The target is acireductone dioxygenase from Bacteroidota.

Target sequence: MKLFKFNHKILLLSAFIVITIASCNNKNQEKMNQENTTALFPKGDQLPKEWFTGNAFLSPLVSKDKNNEFSAGAVTFEIGARTNWHTHPKGQVLIVTEGSGFYQEKEKQAQIIKKGDVINIPENVEHWHGASAKTSMTHIAITNFKEDVQVTWLKPVTDDEFNEANKEK

Starting minibinder sequence: MAARRLSRRDQRELRRILRNYDREGVPITPDNIDRFAEVLYFAIGGPDPDAIERLLYRYAAAVERRRR

The two are predicted to dock like this:
Amino acid sequence: MKLFKFNHKILLLSAFIVITIASCNNKNQEKMNQENTTALFPKGDQLPKEWFTGNAFLSPLVSKDKNNEFSAGAVTFEIGARTNWHTHPKGQVLIVTEGSGFYQEKEKQAQIIKKGDVINIPENVEHWHGASAKTSMTHIAITNFKEDVQVTWLKPVTDDEFNEANKEK
Amino acid sequence: MAARRLSRRDQRELRRILRNYDREGVPITPDNIDRFAEVLYFAIGGPDPDAIERLLYRYAAAVERRRR
Repeated sequence: MKLFKFNHKILLLSAFIVITIASCNNKNQEKMNQENTTALFPKGDQLPKEWFTGNAFLSPLVSKDKNNEFSAGAVTFEIGARTNWHTHPKGQVLIVTEGSGFYQEKEKQAQIIKKGDVINIPENVEHWHGASAKTSMTHIAITNFKEDVQVTWLKPVTDDEFNEANKEK
Repeated sequence: MAARRLSRRDQRELRRILRNYDREGVPITPDNIDRFAEVLYFAIGGPDPDAIERLLYRYAAAVERRRR
């Protein structure tokens, strides 16, 4: 089973001795450039619209294997984007790394989630999560499997439900 | 461990998803099949990843034939 492919290898053959070049100007420029790019992970590829409203993207981090009986991915939601309602038979952990958005369990008020927040989602609790109407959001999702199943997708979160969550904040 | 094979329901759902990707301007091509197989594996959460990849290859080939 091959989920890991390397589409390119650039071999630049160089028999160089490691040359340490330190420059205050170069460090300052590199630091300034890095501060202009705040994303922790690449945005990745678009998730299917059948289960996501708006534009959501996945950057895979860990796939299930013999050592890791879970999956982990960074999910980026553009403004207004969100999951359908869904459940996880063995739970899920969200770690918000950028922006802000919402997490809501069925029949409860939506709660704001923001950079640094950790959401521990119990098994079989119907919920959704996504960005807000004003701000994009990125979180890591760590999802356990019950046997070979990690998710059951339900209905889309309607615009009315989404707008209601945004009115509270 | 034996990954679950794609049911006929899974296959119909995947083909629907792939048609929607095309509609949205996000085409599945031979150059990106491995990335989208991984995306769909995460989103579906269980079917055999190799079976997903094989279905994507067949779909991409069929789309390319229609464009020629």

Every structure and effect described here comes from computational prediction, with nothing measured in the laboratory.

## Variant 1: Positions 13, 24 and 42

With p.Glu13Leu + p.Glu24Asp + p.Phe42Met, predicted affinity increases over the starting design. In the binder's first helix, Leu13 replaces a charged side chain with a hydrophobic one against the target's Trp51, while the shorter Asp24 loses the salt bridge to target Lys49 in this model. In the second helix, flexible Met42 keeps phenylalanine's contact with target Leu58 and also reaches Pro60. Better hydrophobic packing may explain the gain, though no change is tested alone. All three are carried forward.

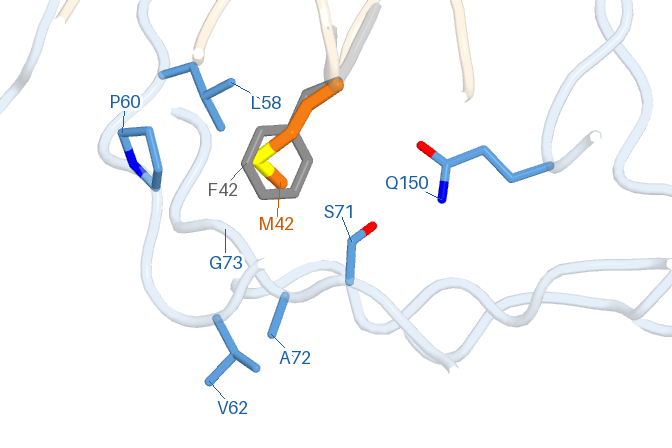
p.Phe42Met near target Leu58 and Pro60, with the old side chain gray, the new one orange and target residues blue. The close-ups each come from a single predicted structure, whose polar contacts are dashed; the discussion ignores those that don't recur across predictions.

## Variant 2: Positions 42, 45 and 56

Predicted affinity decreases sharply with p.Met42Gln + p.Gly45Ser + p.Leu56Ala, and the binder cannot be placed reliably. Polar glutamine may suit the target's Leu58 and Pro60 poorly, and serine alters a loop glycine whose backbone bonds to target Gln150. Leu56, in the binder's third helix, had no stable target contact but might support the fold. The changes are discarded.

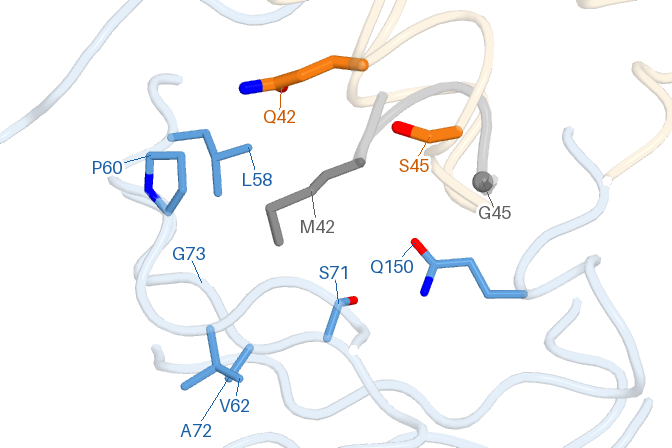
p.Met42Gln + p.Gly45Ser laid onto the earlier pose, near target Leu58, Pro60 and Gln150.

## Variant 3: Positions 17, 43 and 45

For p.Ile17Trp + p.Ala43Met + p.Gly45Trp, predicted affinity decreases greatly. Binder Ile17 and Ala43 both lay against the target's Pro48 and Trp51, and Gly45 met its backbone. All three replacements are bulkier, so crowding is plausible, but no dependable pose emerges to show it. None is kept.

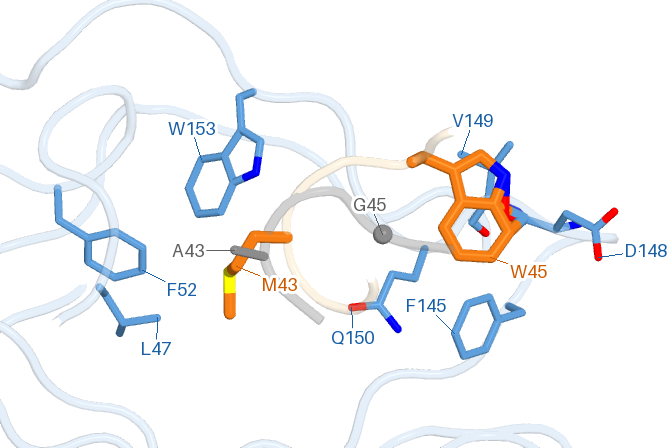
p.Ala43Met + p.Gly45Trp near target Leu47, Phe52, Gln150 and Trp153.

## Variant 4: Position 45

On its own, p.Gly45Ser decreases predicted affinity and is dropped. Where glycine made a backbone hydrogen bond to the target's Gln150, serine rests against Val149 and bonds to the backbone of Gln150 and Val151. These added contacts do not explain a loss. Glycine can adopt backbone angles that other residues resist, which may matter in this loop.

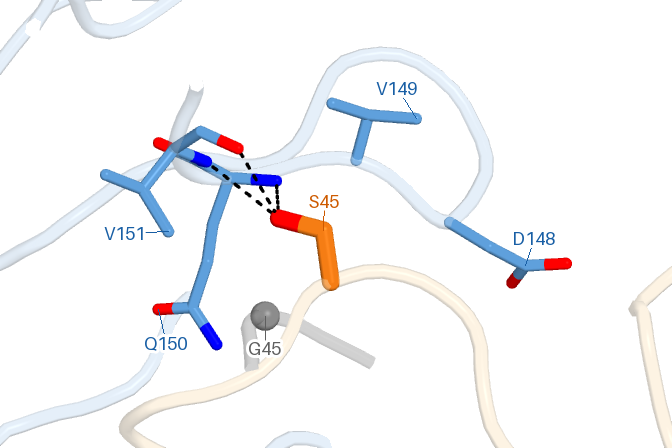
p.Gly45Ser beside target Val149, Gln150 and Val151.

## Variant 5: Position 38

Predicted affinity also decreases with p.Glu38His. In the best design so far, this second-helix glutamate lies against the target's Pro60 and hydrogen-bonds to Ser63. Histidine keeps the packing but loses the bond here, a possible source of the cost. Glu38 stays.

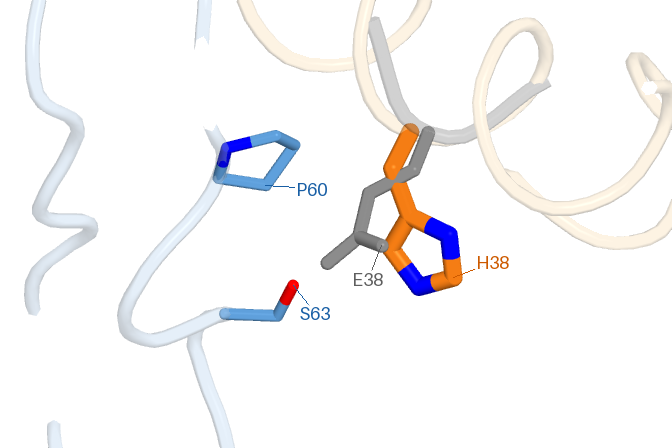
p.Glu38His beside target Pro60 and Ser63.

## Variant 6: Positions 3, 43 and 45

The combination p.Ala3Ser + p.Ala43Gln + p.Gly45Ser leaves predicted affinity about the same and is not adopted. Binder position 3 makes no lasting target contact either way. Gln43 keeps alanine's contact with target Trp51 and its backbone bond to Trp153, trading Pro48 for Leu47 and Phe52. Ser45 bonds as it did alone, so the accompanying changes appear to offset its cost.

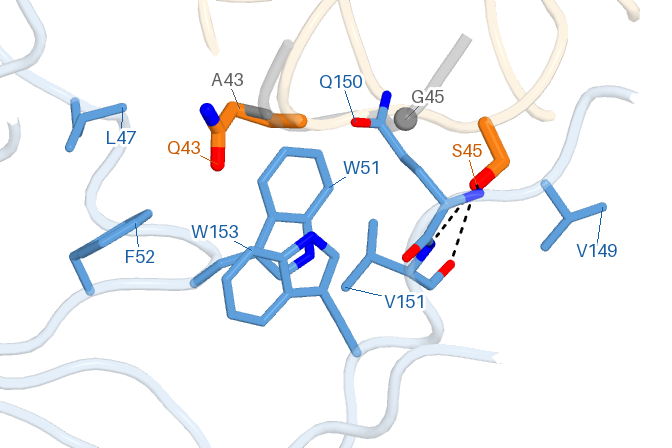
p.Ala43Gln + p.Gly45Ser among target Leu47, Trp51, Phe52, Gln150 and Trp153.

## Variant 7: Positions 17, 26 and 46

A large decrease in predicted affinity follows p.Ile17Thr + p.Val26Leu + p.Gly46Glu. The smaller, polar Thr17 gains a hydrogen bond to the target's Glu50 but no longer reaches Trp51. In the binder's loops, Leu26 sits more closely against target Gln46, and Glu46 brings a negative charge near target Asp148. Binder Tyr21 also loses its packing on target Gln46 and Leu47. Lost packing and charge repulsion could both contribute, and the variant is set aside.

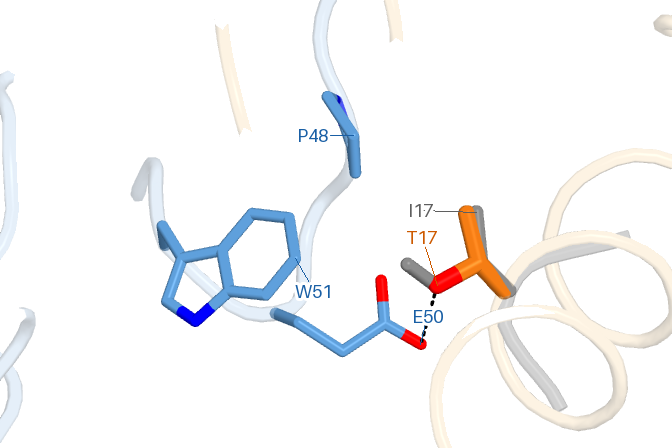
p.Ile17Thr beside target Pro48, Glu50 and Trp51.

## Variant 8: Position 21

Predicted affinity decreases steeply with p.Tyr21Phe, which removes just a hydroxyl group from the first helix. The ring still lies against the target's Gln46, Leu47 and Pro48, but the hydrogen bond to the Gln46 backbone is gone. Binder Val39 and Leu40 also lose contact with target Leu47 and Pro48, respectively. The hydroxyl seems to help seat both helices, and tyrosine is retained.

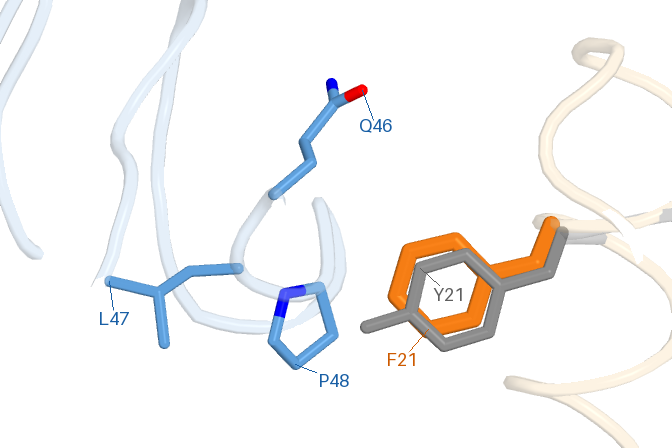
p.Tyr21Phe near target Gln46, Leu47 and Pro48, with the old binder laid onto the new pose.

## Variant 9: Position 44

With p.Ile44Met, predicted affinity increases. Both side chains pack against the target's Trp51 from the end of the second helix, but unbranched methionine may settle more easily against the indole ring. Binder Arg4 also gains a hydrogen bond to the backbone of target Asp148. This variant becomes the best design so far.

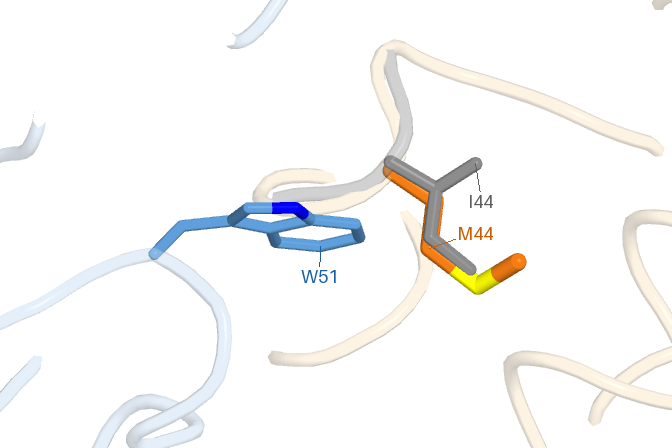
p.Ile44Met against target Trp51.

## Variant 10: Position 43

Made alone, p.Ala43Gln decreases predicted affinity. Glutamine again exchanges the target's Pro48 for Leu47 and Phe52, keeping its hold on Trp51 and Trp153. Meanwhile, binder Arg4 loses target Asp148, and binder Val39 loses target Leu47. Fitting a longer, polar side chain into this hydrophobic patch may disturb other contacts, so Ala43 remains.

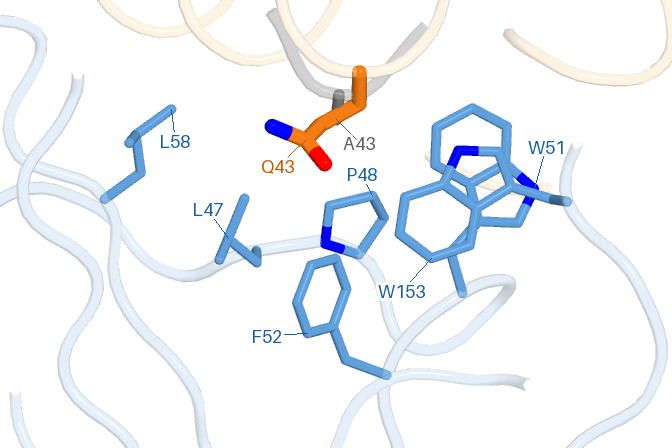
p.Ala43Gln among target Leu47, Pro48, Trp51, Phe52 and Trp153.

## Variant 11: Positions 38, 43 and 45

Together, p.Glu38His + p.Ala43Gln + p.Gly45Ser leave predicted affinity essentially unchanged, although each lowered it alone. The pose shifts, and His38 now bonds to the target's Ser63. Gln43 and Ser45 make much the same contacts as in variant 6, while the backbones of binder Tyr41, Met42 and Met44 gain bonds to target Gln150. This rearrangement may provide compensation, a reminder that single effects need not add up. The set is not carried forward.

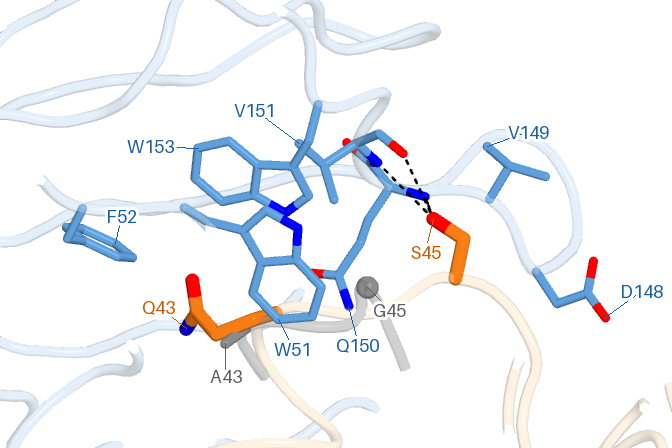
p.Ala43Gln + p.Gly45Ser near target Trp51, Phe52, Gln150 and Val151.

## Variant 12: Position 16

For p.Arg16Trp, predicted affinity decreases markedly, and the binder's placement becomes uncertain. This first-helix arginine only grazed the target's Glu50, so direct contacts explain little. Its positive charge may complement that acidic residue, or tryptophan may simply be too bulky. Arg16 is kept.

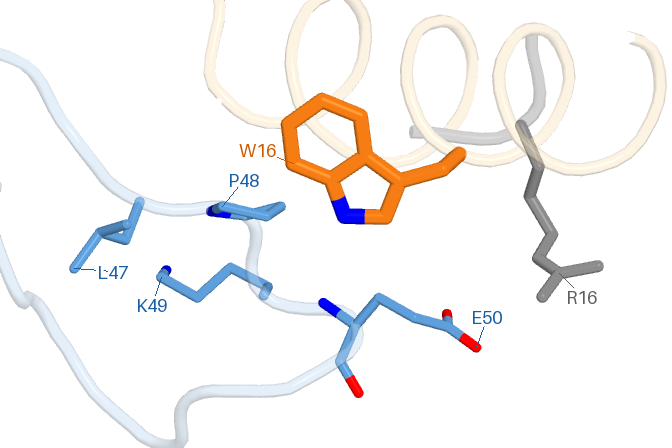
p.Arg16Trp laid onto the earlier pose, near target Pro48, Lys49 and Glu50.

## Variant 13: Position 45

Predicted affinity decreases heavily with p.Gly45Ala, which is rejected. Glycine only brushes the target around Asp148 to Val151 in the best design so far, and alanine does little more, while binder Arg4 loses target Asp148. As with serine, a side chain may strain the loop, but alanine has no hydroxyl to compensate with hydrogen bonds.

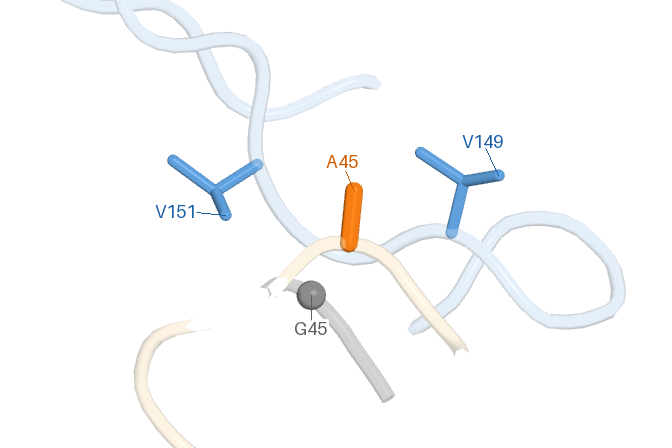
p.Gly45Ala near target Val149 and Val151, with the old binder laid onto the new pose.

## Variant 14: Position 41

The change p.Tyr41Glu decreases predicted affinity. From the second helix, tyrosine lightly touched the target's Ser63, Lys64 and Phe145, whereas glutamate makes no consistent contact, even with the lysine. The ring may provide loose cover here or support the binder's fold, and it stays.

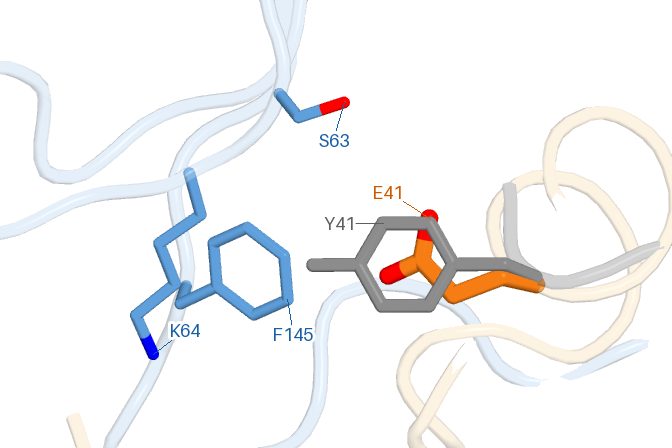
p.Tyr41Glu near target Ser63, Lys64 and Phe145.

## Variant 15: Position 1

Predicted affinity holds about steady with p.Met1Thr. The binder's terminal methionine only skimmed the target's Lys64, and threonine makes no regular contact, consistent with a position that contributes little. The change is not taken up.

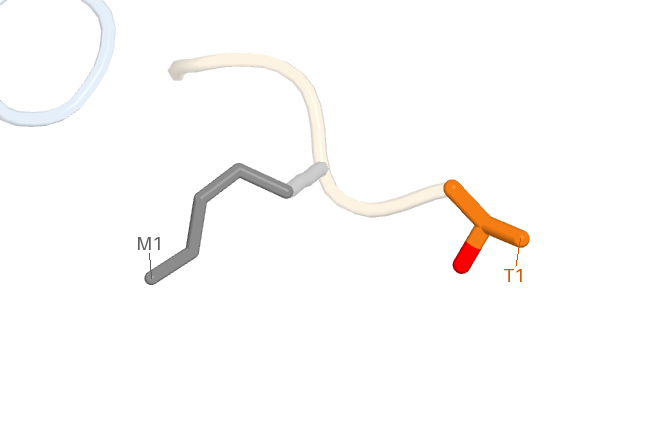
p.Met1Thr, with the old binder laid onto the new pose and no target residue close enough to draw.

## Variant 16: Positions 36, 38 and 43

With p.Phe36Gln + p.Glu38His + p.Ala43Gln, predicted affinity decreases substantially. In the second helix, Phe36 packed against the target's Asp45, which glutamine scarcely reaches. His38 keeps the bond to target Ser63, Gln43 loses alanine's contact with target Pro48, and binder Tyr21 loses its packing on target Gln46 and Leu47. Phe36 may brace that region, but both other changes are costly alone, so its share is unclear. The variant is discarded.

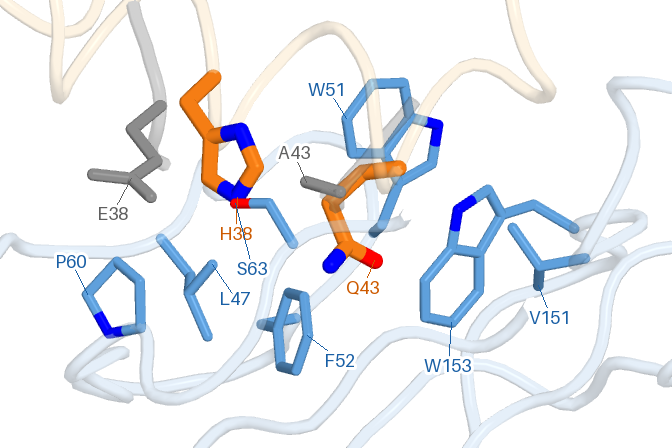
p.Glu38His + p.Ala43Gln near target Trp51, Pro60, Ser63 and Trp153.

## What the target wants from a binder

The best design overall is variant 9, carrying p.Glu13Leu + p.Glu24Asp + p.Phe42Met + p.Ile44Met. Its predicted affinity is far higher than that of the starting design, and its interface is modelled with confidence.

Final sequence: MAARRLSRRDQRLLRRILRNYDRDGVPITPDNIDRFAEVLYMAMGGPDPDAIERLLYRYAAAVERRRR

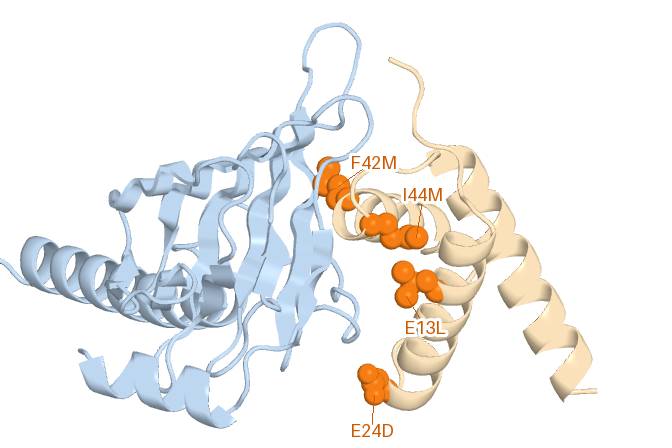
The final complex, with the target pale blue, the binder pale orange and side chains that differ from the start as orange spheres.

The predictions favor hydrophobic side chains around the target's Pro48 and Trp51, supplied by binder Leu13, Ile17, Leu40, Ala43 and Met44. Binder Val39 and Met42 extend this packing across target Leu47, Leu58 and Pro60. Of these choices, only methionine at 44 and alanine at 43 are supported by single changes.

Among the polar contacts, the clearest preference is for tyrosine at binder position 21, whose hydroxyl bonds to the target's Gln46 backbone. Binder Glu38 bonds to target Ser63, and binder Arg4 to the backbone of target Asp148. Salt bridges join binder Arg35 to target Asp45 and, in the final model, binder Asp24 to target Lys49.

The predictions also favor keeping binder Gly45, Arg16 and Tyr41, despite their light contacts. They argue against removing the Tyr21 hydroxyl, placing tryptophan at 16 or glutamate at 41, and adding a side chain at 45, especially alanine. Glutamine at 43, serine at 45 and histidine at 38 break even only in certain combinations, so extra contacts alone are a poor guide to predicted affinity.